# Tuning a nanobody against a Paraburkholderia monooxygenase

A tryptophan is the landmark of this site on the antibiotic biosynthesis monooxygenase from Paraburkholderia. It sits in a helix, beside a leucine and near the valine and phenylalanine of a strand. The binder is a 124-residue nanobody (VHH). All structures and outcomes here are computed predictions, and none has been checked at the bench.

Target sequence: MVSLYVRFNLVPGRKDQFLPRINALIDAMSAEPDFVSAVLSEDAESPDVLVLFEVWNGTADQWLEVQPTRTYRAGYTNATNDLFDTKEVHFLTPICIKQRK

Starting nanobody: QVQLVESGGGLVQAGDSLRVSCAGSGFRNPLQLMGWFRQAPGKEREFVASIYITGLAYYADSVRGRFTISRDNAESMMYLQMNSLKPEDTAVYYCAASTDLTGDAYDPEAYAYWGQGTQVTVSS

Folding the sequences together gives this model.
Amino acid sequence: MVSLYVRFNLVPGRKDQFLPRINALIDAMSAEPDFVSAVLSEDAESPDVLVLFEVWNGTADQWLEVQPTRTYRAGYTNATNDLFDTKEVHFLTPICIKQRK
Amino acid sequence: QVQLVESGGGLVQAGDSLRVSCAGSGFRNPLQLMGWFRQAPGKEREFVASIYITGLAYYADSVRGRFTISRDNAESMMYLQMNSLKPEDTAVYYCAASTDLTGDAYDPEAYAYWGQGTQVTVSS
Repeated sequence: MVSLYVRFNLVPGRKDQFLPRINALIDAMSAEPDFVSAVLSEDAESPDVLVLFEVWNGTADQWLEVQPTRTYRAGYTNATNDLFDTKEVHFLTPICIKQRK
Repeated sequence: QVQLVESGGGLVQAGDSLRVSCAGSGFRNPLQLMGWFRQAPGKEREFVASIYITGLAYYADSVRGRFTISRDNAESMMYLQMNSLKPEDTAVYYCAASTDLTGDAYDPEAYAYWGQGTQVTVSS
């Protein structure tokens, strides 16, 4: 199991354009067999900062073998590349996972 | 200002080894994907090898087993160790990089940043 932490610093005034695009990306990701969960959040102190936490089955390398070439990711990237100043992606190994039933 | 600078090219004899290096500077975000491409005179640029920030690497069939790609993420460095060099390996070798994960690692269009190239010449 691998987690992804993705942080966007949006260009000011572009959030309304960005949100439909990233929501469509999350919808497409959620149909994948290895998808587990995603939480898209706004930073409480910086409203132009969005953070996406994703959980996938498999390893970081397995994710990298298949996900970069998804057609829906190319469409998303082309639509959003001018909407943020910076984007960070970090691959994380989950240490503890708890969910309330 | 972002920059990729290759070094280590030169003239060697067939069967020799050579290591080329690429230094990245000025990038605000991690280089998620780095790669080597080469272009011989009168030919199209071709993929040589690539490496993700995790160490996952890919090679062209023509270099597999002879070339080894590696990277030092802390220093923003990438290396290509070229062993058992052949005259067919003669080309300008280009460093390429992307801060994004979208695209095919074999495809030059996945790489947004390019160096100026370093000449490798292998004499018979």

Numbering is sequential along each chain, with no antibody scheme. Every swap is in the nanobody, and each round is compared with the reference, the best design up to that point.

## Round 1: p.Leu56Arg + p.Gly103Leu

Leu56 in CDR2 rests against target Asp61 and Leu64, while Gly103 in CDR3 hydrogen-bonds, backbone to backbone, with target Pro68. The variant is predicted to bind far more weakly and has no reliable placement. A side chain at 103 may crowd that close approach, though the arginine could also be responsible.

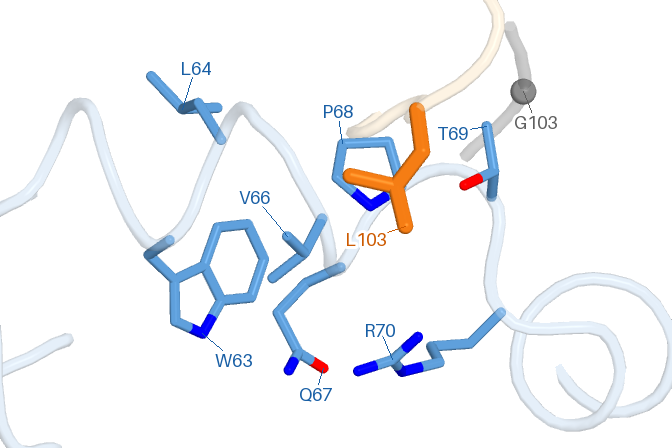
p.Gly103Leu near target Leu64, Pro68 and Thr69, overlaid on the reference pose, with the old side chain gray, the new one orange and target residues blue. Each close-up shows one of several predicted models, with close polar atoms joined by dashes; only those that persist from model to model count as bonds in the text.

## Round 2: p.Gln32Ile + p.Tyr52Val + p.Thr102Ile

Gln32 in CDR1 hydrogen-bonds to the backbone of target Val89, and Tyr52 in CDR2 leans on target Leu64. Thr102 in CDR3 touches target Arg73, Ala74 and Thr77, hydrogen-bonding to the last. This set comes out far behind in the prediction, without a dependable pose. It removes hydrogen-bonding groups and an aromatic ring together, so the cause stays open.

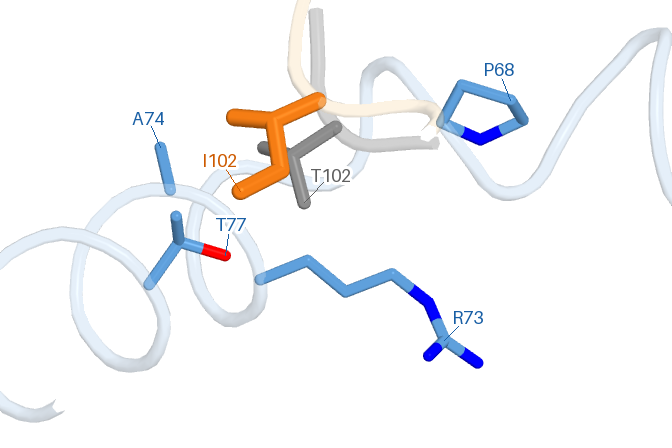
p.Thr102Ile overlaid on the reference pose, near target Arg73, Ala74 and Thr77.

## Round 3: p.Arg28Lys + p.Tyr52Leu

Arg28 in CDR1 only grazes target Asp85 and Thr86, and Tyr52 covers target Leu64. Predicted binding is much weaker, and the docking is uncertain. Since lysine keeps the charge at a marginal contact, losing the ring at 52 is the likelier problem.

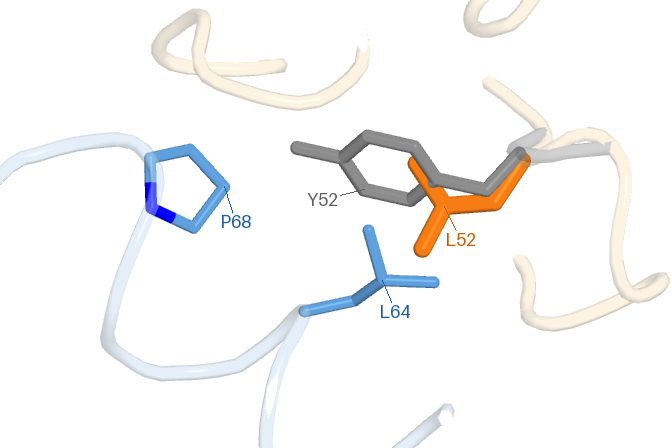
p.Tyr52Leu overlaid on the reference pose, beside target Leu64 and Pro68.

## Round 4: p.Asn29Gln + p.Pro30Thr

In CDR1, Asn29 brushes target Thr86, Lys87 and Glu88, while Pro30 has no lasting contact. The pair is predicted to bind more tightly and becomes the reference.

Gln29 now lies against target Thr86 and hydrogen-bonds to the Lys87 backbone. Thr30 still makes no steady contact, and Thr102 loses touch with target Arg73. Replacing proline may let the loop settle along the target strand, but the two swaps are not separated here.

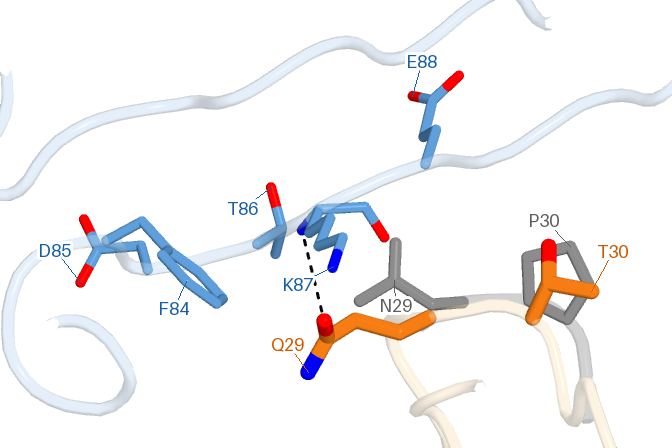
p.Asn29Gln + p.Pro30Thr beside target Thr86, Lys87 and Glu88.

## Round 5: p.Gln29Asn + p.Leu101Phe

Gln29 holds target Thr86 and the Lys87 backbone, and Leu101 in CDR3 nestles against target Trp63, Leu64 and Phe91. The variant falls far behind in the prediction. Yet Asn29 keeps the same partners, and Phe101 keeps leucine's while adding target Val89. These contacts do not explain the drop.

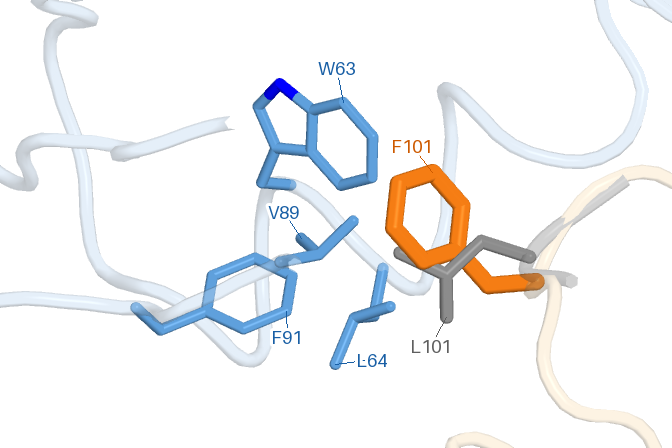
p.Leu101Phe among target Trp63, Leu64, Val89 and Phe91.

## Round 6: p.Tyr52Leu + p.Leu56Ile + p.Asp100Glu

Tyr52 and Leu56 share target Leu64, with Leu56 also meeting target Asp61. Asp100 in CDR3 forms a salt bridge with target Lys87. Much weaker binding is predicted, with no trustworthy pose. Leu52 is shared with round 3, which makes it a suspect, although altered branching at 56 or a longer acid could contribute.

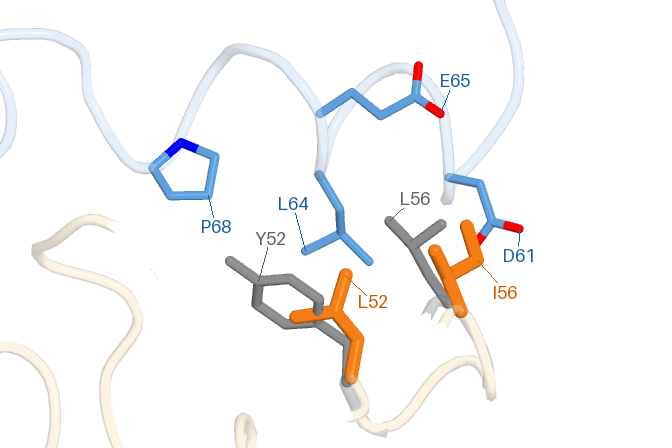
p.Leu56Ile + p.Tyr52Leu overlaid on the reference pose, near target Asp61 and Leu64.

## Round 7: p.Gln29Asn + p.Thr102Val

Gln29 contacts target Thr86 and Lys87, while Thr102 touches target Ala74 and hydrogen-bonds to Thr77. The prediction is about level, so the reference stays.

Asn29 preserves the contacts. Val102, shaped like threonine but lacking its hydroxyl, sits against target Arg73 and Ala74, and Asp100 picks up a hydrogen bond to target Thr77, perhaps compensating. Asn29 looks tolerable, which points to Phe101 as the trouble in round 5.

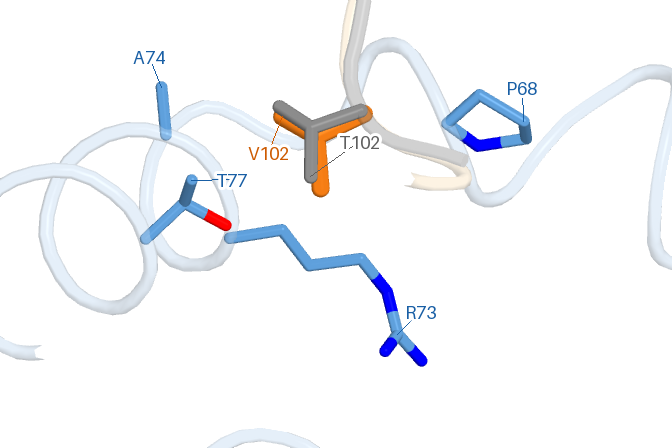
p.Thr102Val beside target Arg73, Ala74 and Thr77.

## Round 8: p.Arg28Phe + p.Gln32Glu + p.Tyr52Phe

In the reference, Arg28 lies on target Thr86, Gln32 bonds to the target's Val89 backbone, and Tyr52 meets target Leu64. The variant is predicted to bind far more weakly and cannot be placed with confidence. Glutamate would put a charge by a nonpolar patch and cannot donate a hydrogen bond as glutamine does, which is one possible cause.

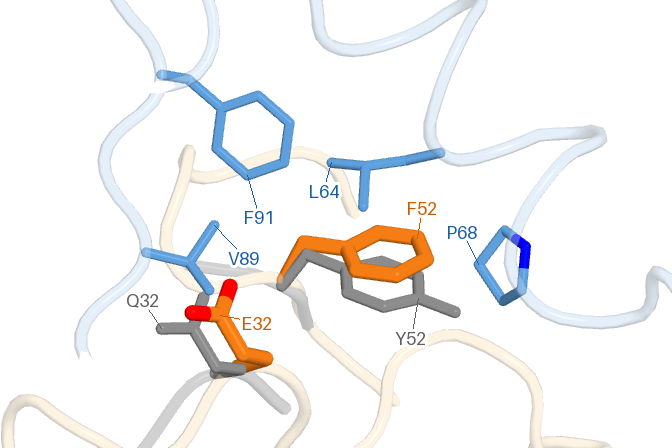
p.Tyr52Phe + p.Gln32Glu overlaid on the reference pose, near target Leu64, Val89 and Phe91.

## Round 9: p.Arg28Gln + p.Gly103Gln + p.Asp104Glu

Arg28 touches target Thr86, Gly103 bonds to the target's Pro68 backbone, and neighboring Asp104 started out against target Thr69. The trio comes out far behind in the prediction, with its position unresolved. As in round 1, a side chain at 103 may disturb the fit against the helix, but it is not tested alone.

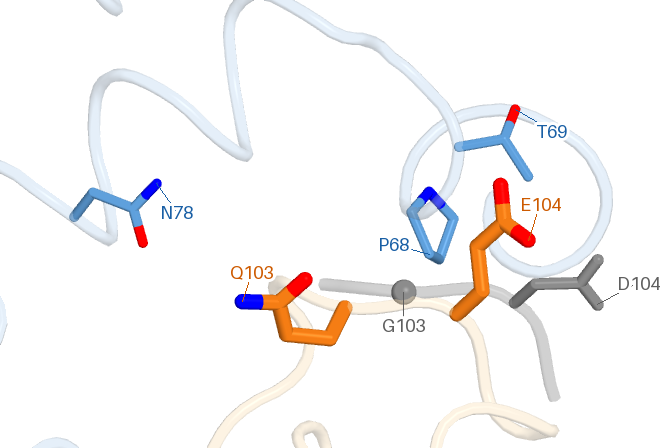
p.Gly103Gln + p.Asp104Glu with target Pro68 and Thr69.

## Round 10: p.Arg28Thr + p.Leu101Phe

Arg28 rests on target Thr86, and Leu101 on target Trp63, Leu64 and Phe91. Binding is predicted to be much weaker.

Thr28 hardly reaches target Thr86. Phe101 touches target Trp63 and Val89 but misses Leu64 and Phe91, while Thr102 regains target Arg73. The larger ring seems to seat poorly in this background.

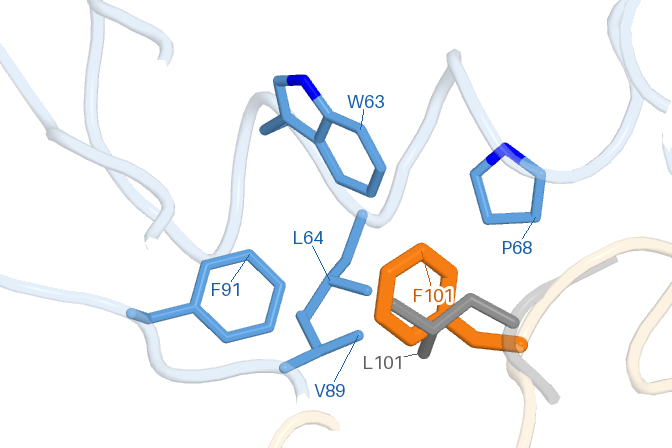
p.Leu101Phe with target Trp63, Leu64, Val89 and Phe91.

## Round 11: p.Arg28Lys + p.Asp100Pro + p.Gly103Ala

Arg28 meets target Thr86, Asp100 pairs with target Lys87, and Gly103 bonds to target Pro68. The prediction puts this variant far behind and offers no convincing pose. Proline removes the charge and restricts the backbone, while alanine takes away glycine's flexibility. Either could distort CDR3.

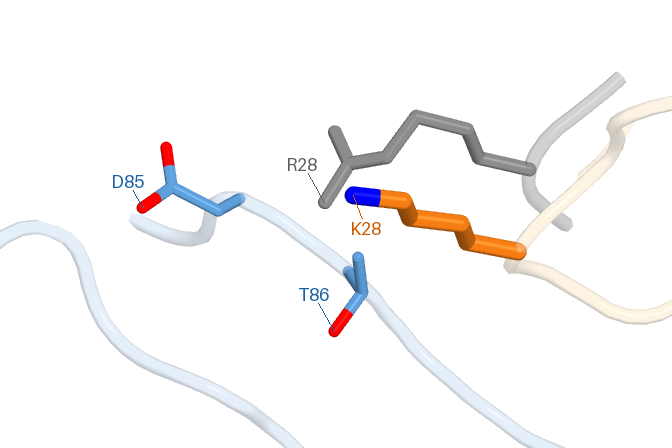
p.Arg28Lys beside target Asp85 and Thr86.

## Round 12: p.Arg28Thr + p.Gln32Leu + p.Leu101Phe

Arg28 sits against target Thr86, Gln32 hydrogen-bonds to the target's Val89 backbone, and Leu101 contacts target Trp63, Leu64 and Phe91. This combination is predicted to bind more tightly, and all three swaps enter the reference.

Leu32 presses against target Val89, and Phe101 now spans target Trp63, Leu64, Pro68, Val89 and Phe91. CDR1 also settles along the target strand. Thr28 touches Thr86 and hydrogen-bonds to the Asp85 backbone, and both Thr28 and Thr30 make backbone-to-backbone bonds with Lys87. Gln29 trades its earlier contacts for packing against target Phe84 and Lys87, while Thr54 loses its hydrogen bond to target Asp61.

The only difference from round 10 is p.Gln32Leu, so that swap turns a large predicted loss into a gain in this background. A nonpolar side chain at 32 plausibly helps the phenyl ring seat and CDR1 approach the strand. Whether leucine would help on its own is untested.

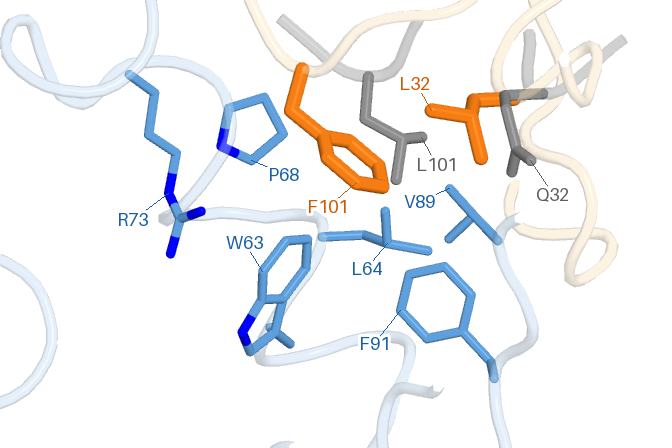
p.Leu101Phe + p.Gln32Leu among target Trp63, Leu64, Pro68, Val89 and Phe91.

## Round 13: p.Gln29Asn + p.Leu31Ile + p.Asp100Ala

Gln29 lies against target Phe84 and Lys87, and Leu31 has no stable contact. Asp100 touches target Thr77 and forms the salt bridge to Lys87. Predicted binding is essentially unchanged, and the swaps are not kept.

Asn29 touches target Lys87 and bonds to its backbone, Ile31 stays out of contact, and Ala100 retains only target Thr77. Thr28 loses its Thr86 and Lys87 contacts on the target, and Phe101 loses target Val89. The salt bridge appears dispensable here, unless the other swaps mask its loss.

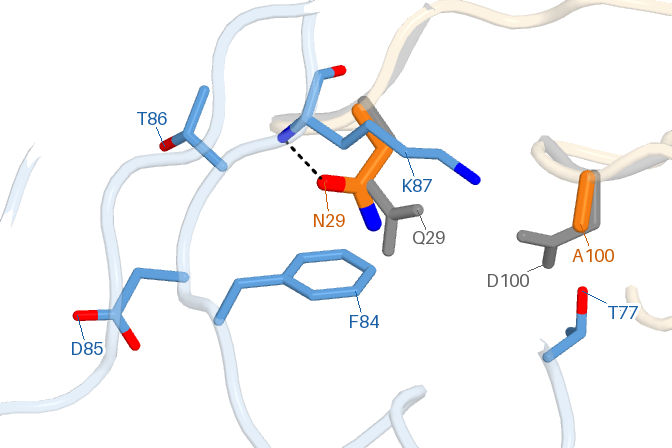
p.Gln29Asn + p.Asp100Ala near target Thr77, Phe84 and Lys87.

## Round 14: p.Phe101His + p.Gly103Glu

Phe101 fills the hydrophobic patch around target Trp63, and Gly103 bonds to the target's Pro68 backbone. The pair is predicted to bind far more weakly.

His101 retains only target Pro68, and Glu103 has no steady partner. CDR2 gains contacts with target Asp61 and Glu65, but others go, including the bond from the Thr99 backbone to target Lys87. A polar ring probably suits the patch poorly, though the glycine swap may share the blame.

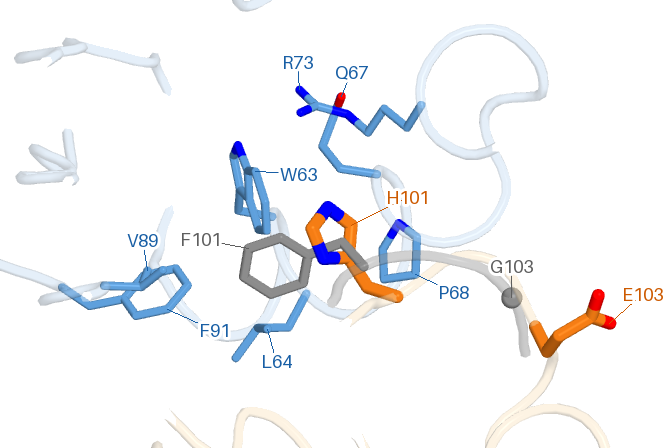
p.Phe101His + p.Gly103Glu near target Trp63, Leu64, Pro68 and Phe91.

## Round 15: p.Gln29Asn + p.Asp107Tyr

Gln29 touches target Phe84 and Lys87, while Asp107 in CDR3 has no regular partner. The variant ties with the reference in the prediction and is not adopted.

Asn29 again touches target Lys87 and bonds to its backbone. Thr30 gains a bond to that backbone as Thr28 loses one, and Tyr107 makes no lasting contact. Either amide seems workable at 29.

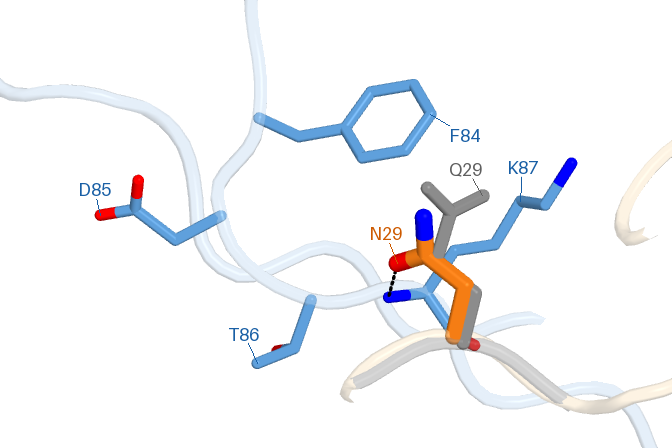
p.Gln29Asn beside target Phe84, Thr86 and Lys87.

## Round 16: p.Thr28Leu + p.Phe101Tyr + p.Gly103Asn

Thr28 engages target Asp85, Thr86 and Lys87, Phe101 occupies the patch at target Trp63, and Gly103 bonds to target Pro68. The variant comes out far behind in the prediction.

Leu28 lets go of the strand, and Tyr101 keeps only target Trp63 and Pro68. Asn103 touches target Pro68 and Thr69 without the backbone bond. Tyrosine's hydroxyl may be hard to bury, but all three positions lose interactions, so none can be singled out.

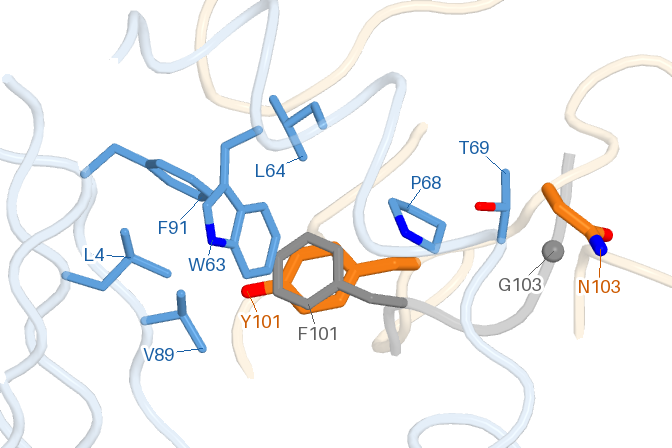
p.Phe101Tyr + p.Gly103Asn near target Trp63, Pro68, Thr69 and Phe91.

## Round 17: p.Tyr52Phe + p.Asp100Glu + p.Asp104Arg

Tyr52 leans on target Leu64, Asp100 contacts target Thr77 and Lys87, and Asp104 skims target Thr69. The set is predicted to bind more weakly. Phe52 and Glu100 preserve their partners, salt bridge included, and Arg104 sits more firmly against target Thr69. The contacts leave the loss unexplained.

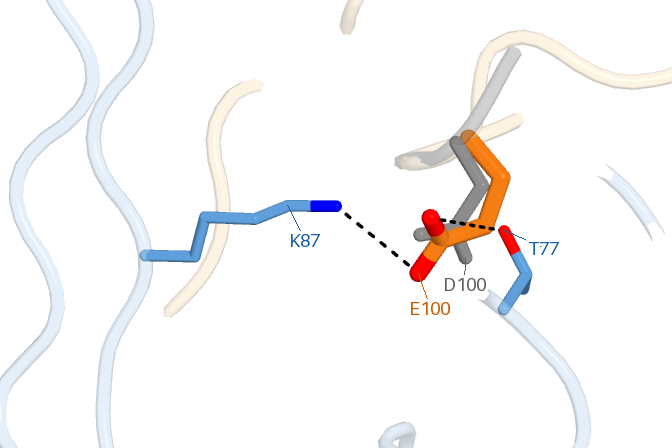
p.Asp100Glu with target Thr77 and Lys87.

## The design carried forward

The best design is the one from round 12, carrying p.Arg28Thr + p.Asn29Gln + p.Pro30Thr + p.Gln32Leu + p.Leu101Phe. It is predicted to bind far more tightly than the starting nanobody, with a confidently modelled interface.

Final nanobody: QVQLVESGGGLVQAGDSLRVSCAGSGFTQTLLLMGWFRQAPGKEREFVASIYITGLAYYADSVRGRFTISRDNAESMMYLQMNSLKPEDTAVYYCAASTDFTGDAYDPEAYAYWGQGTQVTVSS

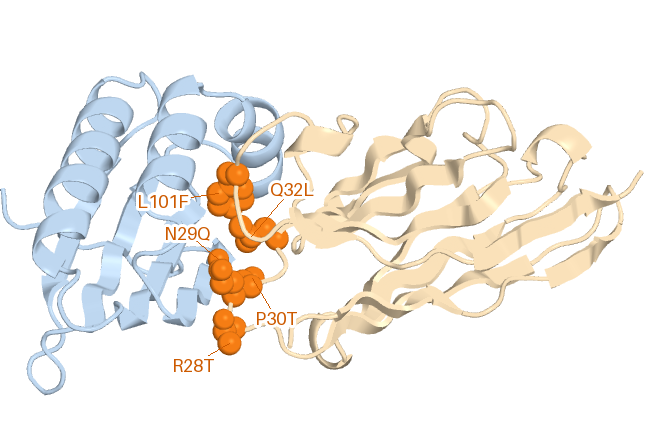
The whole final complex, with the target pale blue, the nanobody pale orange and side chains that differ from the start as orange spheres.

## What this target wants from a binder

The predictions favor nonpolar cover over target Trp63, Leu64, Val89 and Phe91, supplied by Phe101 together with Leu32. With glutamine at 32, both Phe101 variants fall far behind. They also favor a CDR1 that hydrogen-bonds along the target backbone at Asp85, Lys87 and Val89, with threonines at 28 and 30 and either amide at 29.

On the helical side, the favored design keeps Tyr52, Thr54 and Leu56 around target Leu64, and Gly103 against target Pro68. Every variant replacing Tyr52 or Gly103 loses ground in the prediction, as do those with histidine or tyrosine at 101. These changes are best avoided, although each came with other swaps.

There appears to be more freedom at binder positions 31 and 107, at 102 for the similarly sized valine, and at 100 for alanine. The predictions give more support to nonpolar fit and backbone hydrogen bonding than to the salt bridge with target Lys87.